# A minibinder at the helical surface of SUS1

The target is the transcription and mRNA export factor SUS1 from Diversisporales, possibly a single domain of it: MSETTENEPKYKLYETSTKHHLKSLLVKKLRDSGWTNNVKKRCGEIIKAEGADKIKISQLEDAVLSYGREMLPEEVKIELLQQISDSLDSIISSKEKT

The starting design is an 83-residue minibinder: NELKELLDLMIDILAEEAGISDKRKKKIKRKIDKIFPGEDGSLSKEQVEEFMEILQEYFGGLPKVAKILKKIKKKAMKLAKLN

Folding the sequences together gives this model.
Amino acid sequence: MSETTENEPKYKLYETSTKHHLKSLLVKKLRDSGWTNNVKKRCGEIIKAEGADKIKISQLEDAVLSYGREMLPEEVKIELLQQISDSLDSIISSKEKT
Amino acid sequence: NELKELLDLMIDILAEEAGISDKRKKKIKRKIDKIFPGEDGSLSKEQVEEFMEILQEYFGGLPKVAKILKKIKKKAMKLAKLN
């Protein structure tokens, strides 16, 4: 008595385990590439250059985000974009079925 | 919707690893929310253009990445036509 309905879930990226899996994979790739350590090192360089008493956290975050985006490994960018592309394929396939 | 959630996840990962404040993270997410006013994952042509601008801002500049971004735009436009 097993029967698959055509109403099976269409939103696989909403699943908590899938979302956690993707996040853990990407975080691991960033850390293994040294990206996280490079960002932290850059943060320390900015604090040293500006002076800890004079820098605001928001200024630090702006500088670190700009540096972090620039230094993202190509592999990480490709993986994220591939996941977005795959999600679009899933949504399109679901809508074409109706 | 799934696409919005994937973008939110991407921004969360970048924010957490870069150590940005919740205030900055919310500002970026509000830009993403404007792209998807509907809850069913439907996209208009204008929303596809805004979606692609965000992806280009965060990921653009590399030839290999540009190829994937072109594929994503084609798929997003296909989705917009299905609605």
């Amino acid at each position: 008595m097993s029967e698959t309905t055509e109403n099976e879930p269409k939103y696989k990226l909403y699943e908590t385990s899938t979302k956690h899996h993707l996040k853990s994979l990407l975080v691991k790739k960033l850390r293994d590439s040294g990206w996280t350590n490079n960002v932290k090192k850059r943060c320390g360089e900015i604090i040293k250059a500006e002076g800890a008493d004079k820098i605001k956290i928001s200024q630090l975050e702006d500088a670190v985000l700009s540096y972090g985006r620039e230094m993202l490994p190509e592999e990480v960018k490709i993986e994220l974009l591939q996941q977005i592309s795959d999600s679009l394929d899933s949504i399109i396939s679901s809508k074409e079925k109706t | 919707n799934e696409l919005k959630e994937l973008l939110d996840l991407m921004i969360d990962i970048l924010a957490e690893e870069a150590g940005i404040s919740d205030k900055r993270k919310k500002k970026i997410k509000r830009k993403i929310d404007k792209i998807f006013p509907g809850e069913d994952g439907s996209l208009s042509k204008e929303q596809v253009e805004e979606f692609m601008e965000i992806l280009q801002e965060y990921f653009g500049g590399l030839p290999k990445v540009a190829k994937i971004l072109k594929k994503i735009k084609k798929k997003a436009m296909k989705l917009a036509k299905l609605n």

The site is almost entirely helical. It combines hydrophobic target residues, including L22, L26, L80, L81, I84, L88 and I92, with charged ones such as R31, D62, R69, E74, K77 and D89. The binder meets it mainly through helices 1, 3 and 4 and its connecting loops. All structures and outcomes described here come from a model's predictions, and none from experiment.

Each design is built from the best design so far and compared with it. Substitutions always refer to the binder.

## Helix 3 and the outer contacts

F59->W, in helix 3, is predicted to impair binding. The original phenylalanine rests against target K77, L80 and L81, whereas with tryptophan the model cannot place the binder reliably. The larger ring may not fit this space, and F59 stays.

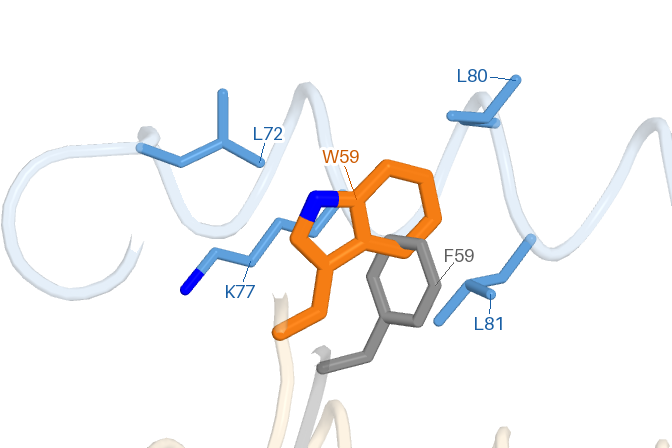
F59->W is shown with target L72, K77, L80 and L81, with the old side chain in gray, the new one in orange and target residues in blue. Only one of the repeated predictions is pictured each time, with dashes for its possible hydrogen bonds; some don't hold up in repeat predictions, and the text doesn't count them.

L82->Y, in helix 4, is predicted to be harmless but no help. Leucine only grazes target I92, K95 and E96. Tyrosine lies against K95 and hydrogen-bonds to E96, and binder E2 gains a hydrogen bond to target S87. Such bonds may add little where water competes for them, and the substitution is not kept.

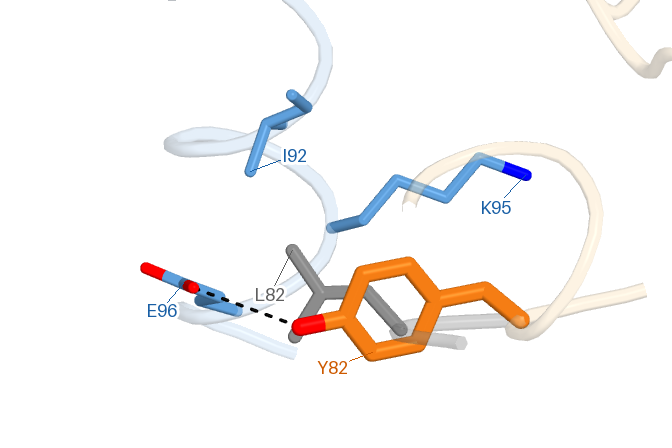
L82->Y is shown with target I92, K95 and E96.

With E17->A in helix 1, the design is about as likely to bind, by the model. Glutamate forms a salt bridge with target R31, hydrogen-bonds to T36 and touches W35, while alanine retains only the W35 contact. Those polar links appear dispensable, but removing them gains nothing, so E17 remains.

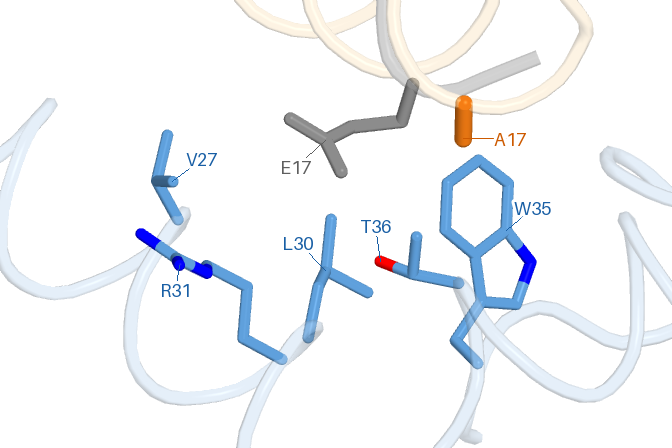
E17->A is shown with target V27, L30, R31, W35 and T36.

L55->F, in helix 3, is inferior by the score. Leucine makes only light contact with target L81 and I84, and phenylalanine leaves the model without a dependable arrangement of the complex. Light contact evidently need not mean room for a rigid ring. The starting design remains the best so far.

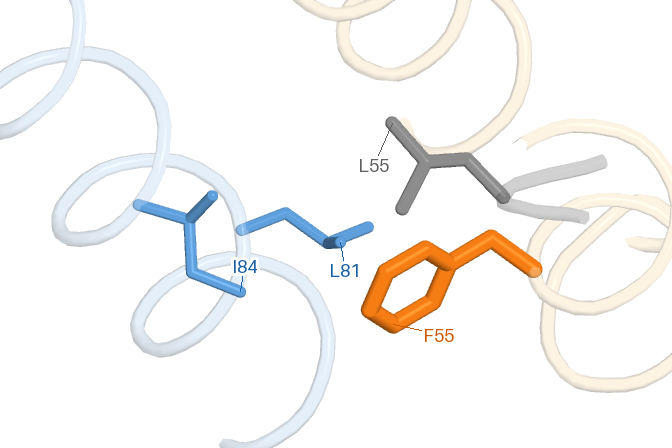
L55->F is shown with target L81 and I84.

## The loop at position 62 and its flanking helices

L62->Q, in the loop between helices 3 and 4, is predicted to improve binding greatly. Leucine lies against target E74, whereas glutamine hydrogen-bonds to target K77. Farther away, binder E2 bonds to target S87, and binder L3 and I20 reach target I91 and V64, respectively. A polar amide plausibly suits these charged neighbours, though the distant changes suggest that the whole binder also settles differently. This becomes the best design so far.

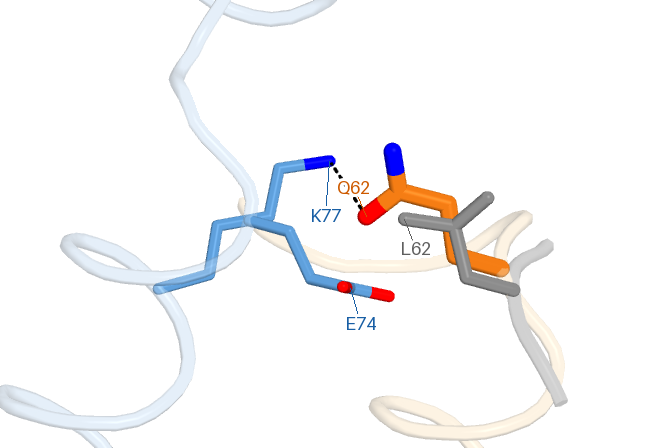
L62->Q is shown with target E74 and K77.

The pair Q62->L/A76->L makes the design far less likely to bind, by the model. Position 62 trades its bond to target K77 for the old E74 contact, and the contacts with target I91 and V64 disappear. In helix 4, L76 presses against target L88, which alanine only brushed. Undoing the previous gain could account for the drop, so the effect of L76 is unknown. Neither substitution is kept.

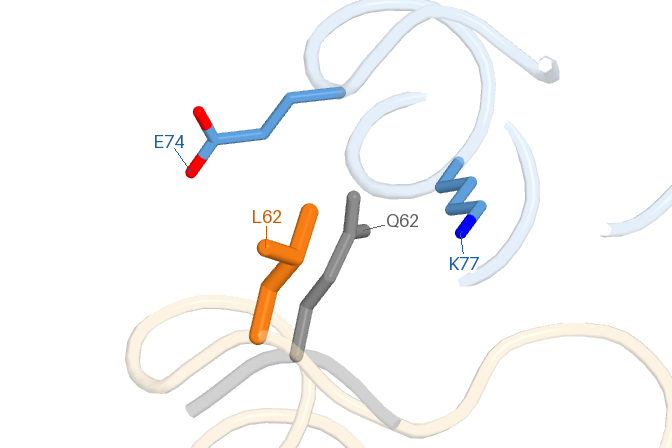
Q62->L is shown with target E74 and K77.

L55->M is predicted to be harmful. In the best design so far, L55 sits against target L81. Methionine shifts to target I84, which binder F51 then no longer touches. With both phenylalanine and methionine faring worse, this position seems to need leucine's particular shape, and leucine stays.

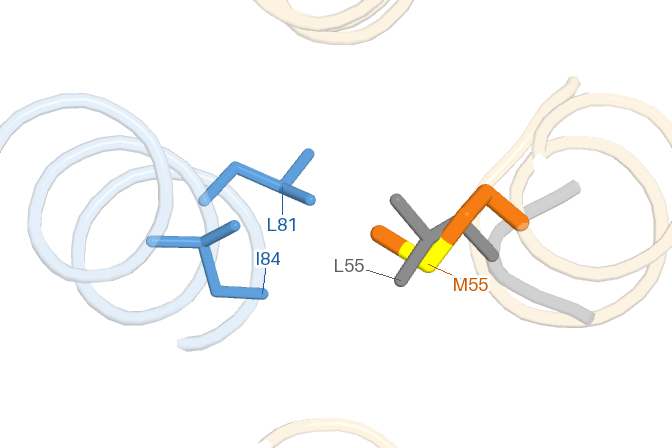
L55->M is shown with target L81 and I84.

The design with L82->M is inferior by the score. Leucine now contacts target I92, K95 and E96, and methionine keeps only K95 and E96. Binder E2 and L3 also lose target S87 and I91, although L3 gains target I84 and binder K75 gains I92. Tyrosine also lacked the I92 contact, without penalty, so that loss alone is not a convincing explanation. L82 is retained.

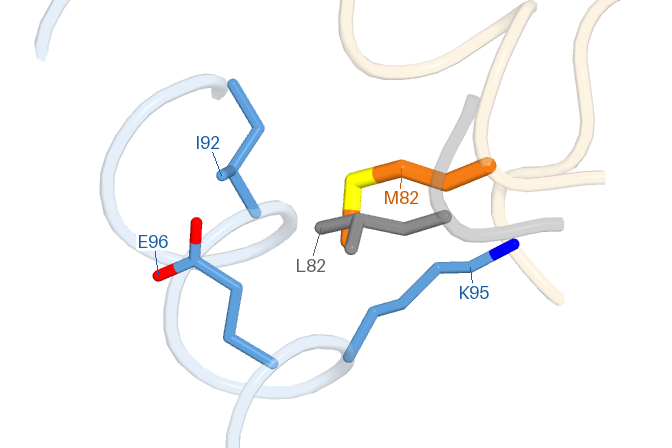
L82->M is shown with target I92, K95 and E96.

## Helix 1 and the contacts around target K77

A15->L/V65->T is predicted to improve binding. In helix 1, alanine has no consistent partner, whereas leucine reaches target L65. In helix 4, threonine keeps valine's contact with target K77 and adds L81. Binder E5 also gains a salt bridge to target K19, and binder M10 gains target L22 and I84, while a few other helix 1 contacts lapse.

Leucine may bury more hydrophobic surface, and threonine offers a hydroxyl in a side chain of valine's size, but their contributions cannot be separated. Both are carried forward.

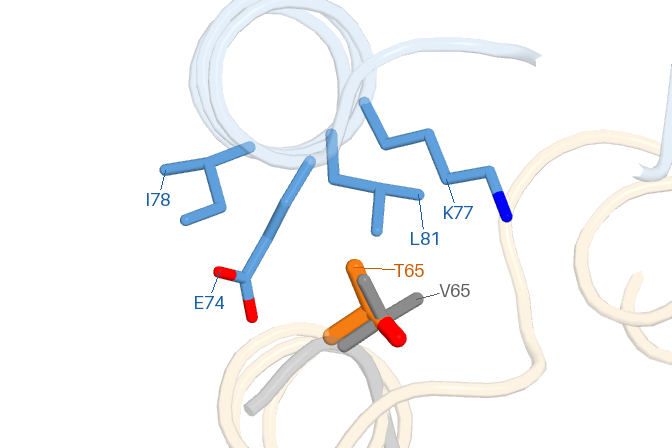
V65->T is shown with target E74, K77, I78 and L81.

M10->F/Y58->F is predicted to be very harmful. Methionine in helix 1 spans target L22, L80, Q83 and I84, but phenylalanine holds only L80. In helix 3, tyrosine lies against target R69, which F58 merely skims. The backbone hydrogen bond from binder G60 to target K77 is also lost. A flexible methionine may follow this surface better than a ring can, though this pair alone cannot assign the blame. Both are discarded.

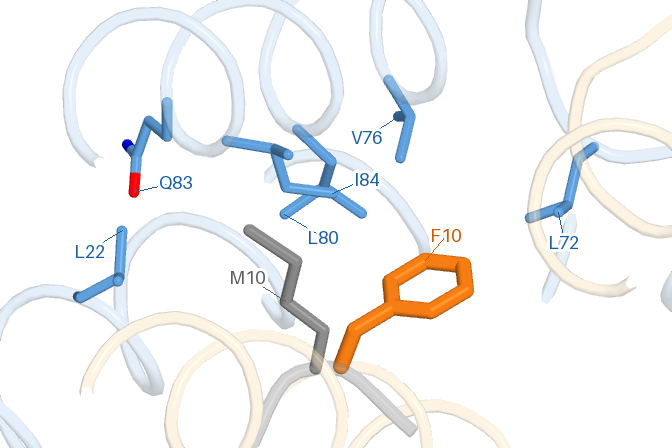
M10->F is shown with target L22, L72, V76, L80, Q83 and I84.

Q62->L on its own leaves the score essentially level. Here glutamine rests against target E74 without the K77 bond, and leucine does the same, while binder K64 loses its E74 contact. The large advantage of glutamine therefore seems to depend on the rest of the sequence. Q62 stays.

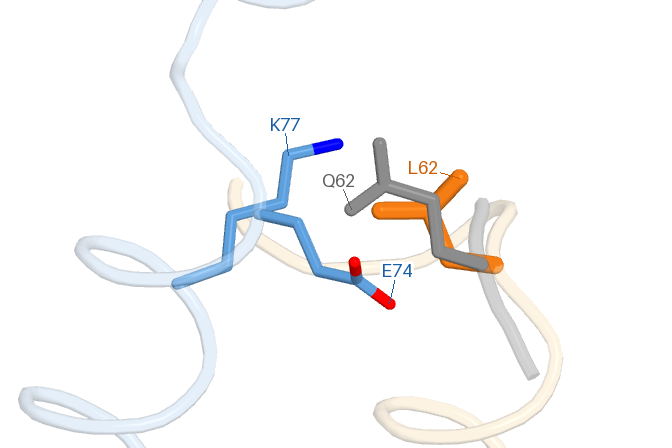
Q62->L is shown with target E74 and K77.

I13->V, in helix 1, is superior by the score. Isoleucine touches target K23 and L26, and the smaller valine keeps both and adds V27. Binder L9 and L14 gain target K23 and W35, respectively, while binder M10 and E17 lose target L22 and V27. Removing a methyl group may let the helix nestle more comfortably against the target. This is the new best design so far.

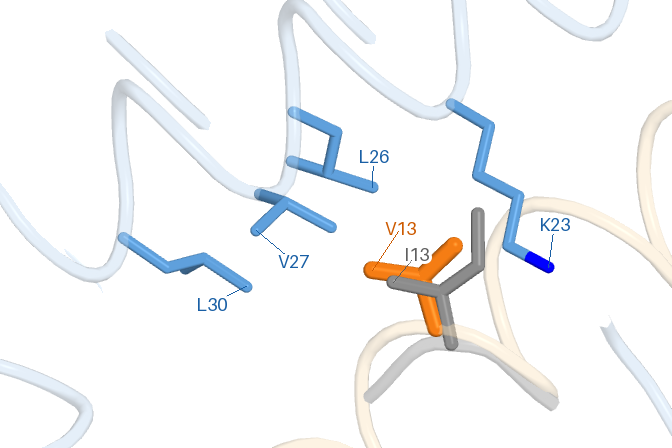
I13->V is shown with target K23, L26, V27 and L30.

## Helices 3 and 4 along target R69 to E96

With T65->Y/K78->M, both in helix 4, the design is less likely to bind, by the model. Tyrosine adds target E74 to threonine's contacts with K77 and L81. Methionine preserves lysine's contact with target I92 but cannot form its salt bridge to E96. Binder K64 gains a salt bridge to target E74, yet it and binder I68 both lose target I78. The bulky ring may push this stretch of helix out of place, or the missing charge may matter. The pair is dropped.

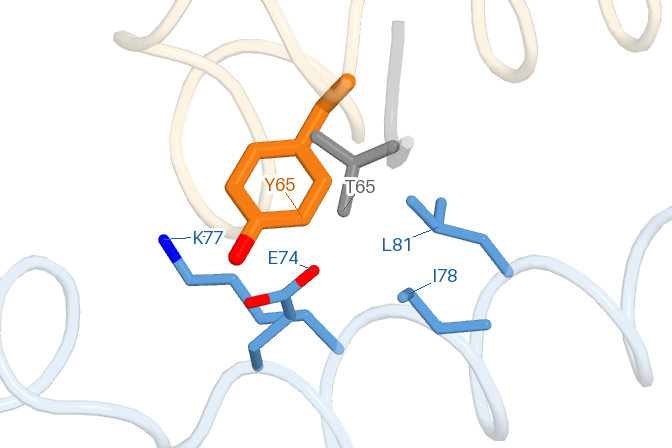
T65->Y is shown with target E74, K77, I78 and L81.

E57->K/K78->D is predicted to be harmless, despite reversing both charges. In helix 3, glutamate's salt bridge to target R69 gives way to a lysine lying against that like-charged arginine. D78 has no lasting contact, giving up target I92 and E96. Neither salt bridge seems essential, which casts more suspicion on Y65 in the preceding design. With no gain, the pair is not kept.

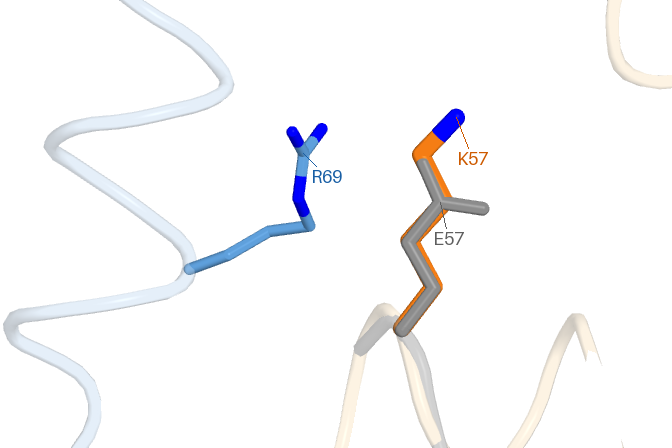
E57->K is shown with target R69.

E57->D/T65->Y is predicted to impair binding severely. The shorter aspartate loses the salt bridge and scarcely reaches target R69, while tyrosine contacts target K77 and L81 as threonine does. Helix 1 suffers too, with binder E5, M10 and L14 losing target K19, I84 and L30, respectively. Tyrosine is common to both unfavourable pairs, and the R69 bridge was just lost without cost, so bulk at position 65 is the likelier cause. No design isolates it, however. E57 and T65 remain.

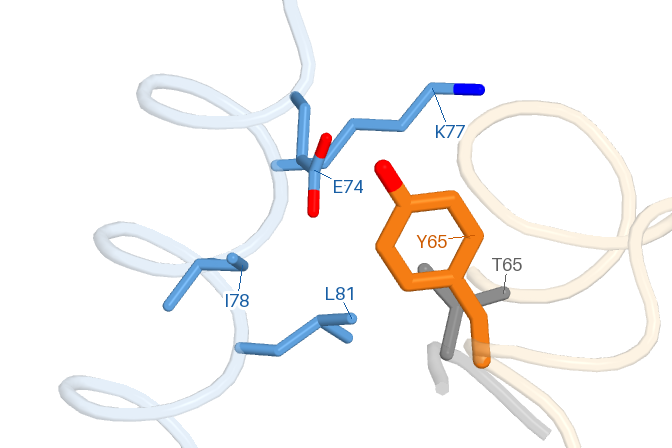
T65->Y is shown with target E74, K77, I78 and L81.

Y58->F alone is neither superior nor inferior by the score. Without the hydroxyl, the ring loosens its contact with target R69 and only brushes L65, L72 and K77. Binder E57 exchanges its R69 salt bridge for a backbone hydrogen bond. This tolerance points to M10->F as the likely source of the earlier large drop, although the background now includes V13. Y58 is kept.

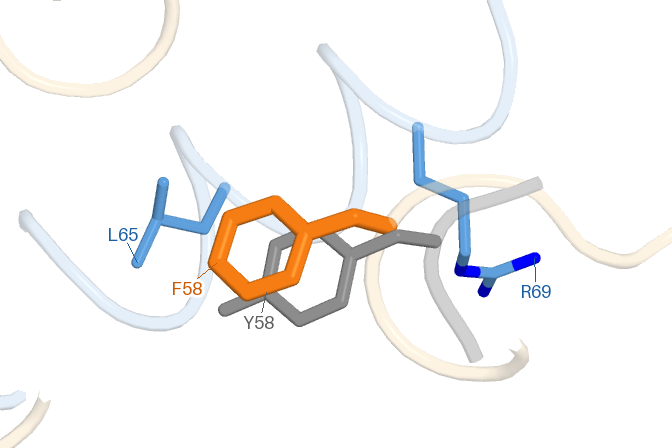
Y58->F is shown with target L65 and R69.

Q62->L, now alongside V13, is predicted to leave binding about the same. This time glutamine both touches target E74 and hydrogen-bonds to K77, and leucine keeps only the E74 contact. Since the bond can go at no evident cost, it is unlikely to be the whole explanation for glutamine's original benefit. Q62 again stays.

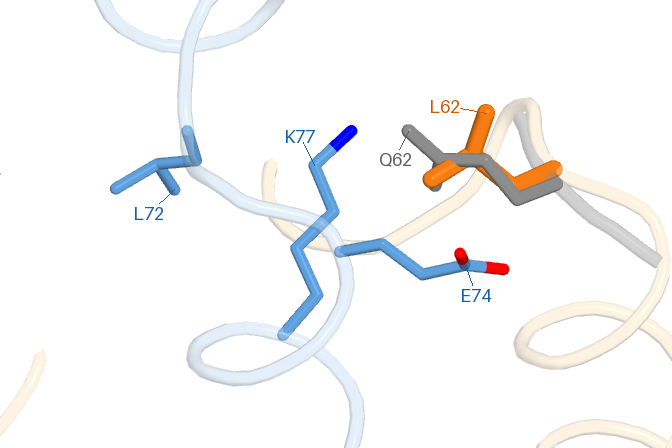
Q62->L is shown with target L72, E74 and K77.

## The acidic target residues D62 and D89

The design with R24->Q, in helix 2, is about as likely to bind as the best so far, by the model. Arginine lies against target E61 and forms a salt bridge with D62. Glutamine keeps the E61 contact and hydrogen-bonds to D62 instead. A neutral polar partner appears sufficient, but offers no advantage, so R24 remains.

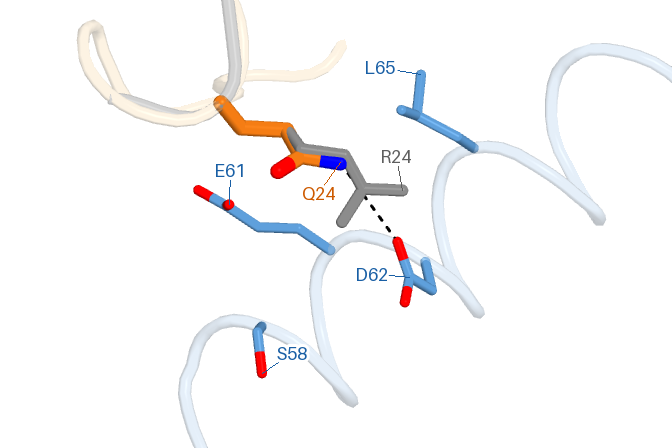
R24->Q is shown with target S58, E61, D62 and L65.

K75->R, in helix 4, is predicted to be harmless. Both side chains hydrogen-bond to target S85, lie along L88 and form a salt bridge with D89. Arginine also reaches target I92, without a clear gain. Either long, positive side chain seems to serve, and lysine is retained.

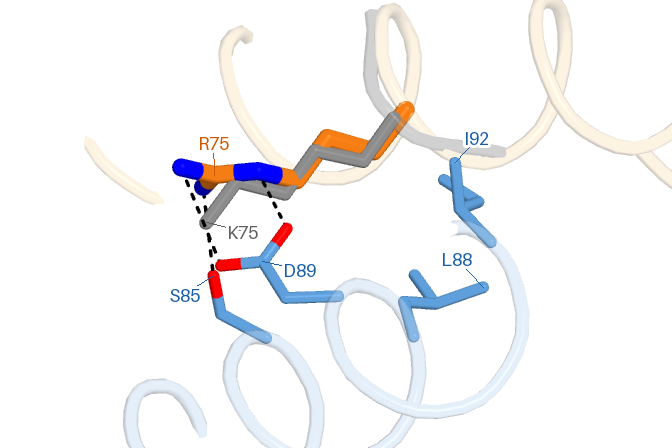
K75->R is shown with target S85, L88, D89 and I92.

## What the SUS1 surface wants

The best design overall carries I13->V/A15->L/L62->Q/V65->T. It is far superior to the starting design by the score, and the model is confident in its interface.

Its sequence is: NELKELLDLMIDVLLEEAGISDKRKKKIKRKIDKIFPGEDGSLSKEQVEEFMEILQEYFGGQPKTAKILKKIKKKAMKLAKLN

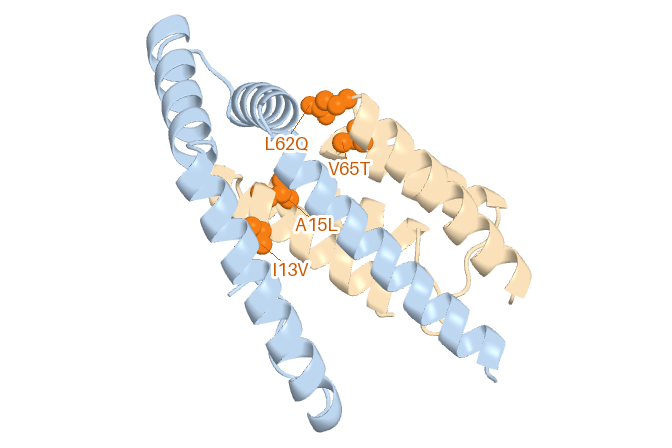
The whole final complex is shown with the target in pale blue, the binder in pale orange and the side chains that differ from the start as orange spheres.

The predictions favor a closely fitted hydrophobic centre over target L80, L81 and I84. On the binder, that means leucine at 55, phenylalanine at 59 and probably methionine at 10. Binder L6, I68, L69 and I72 also cover this patch, though none was varied. Helix 1 does better with valine than isoleucine at 13, facing target L26 and V27. Leucine at 15, against target L65, and a compact threonine at 65, against target K77 and L81, are favored as a pair.

Near target E74 and K77, the predictions favor glutamine at binder position 62, with a large advantage in the starting sequence and no clear one in later backgrounds. The salt bridges from binder positions 17, 24, 57 and 78 appear replaceable, and position 75 accepts lysine or arginine opposite target D89.

The main thing the predictions disfavor is a larger aromatic ring in the centre: tryptophan at 59, phenylalanine at 55 and, on less direct evidence, phenylalanine at 10 and tyrosine at 65. Methionine in place of leucine at 55 or 82 is also disfavored. On this surface, the modelled fit of a side chain appears to matter more than added bulk or an extra charge pair.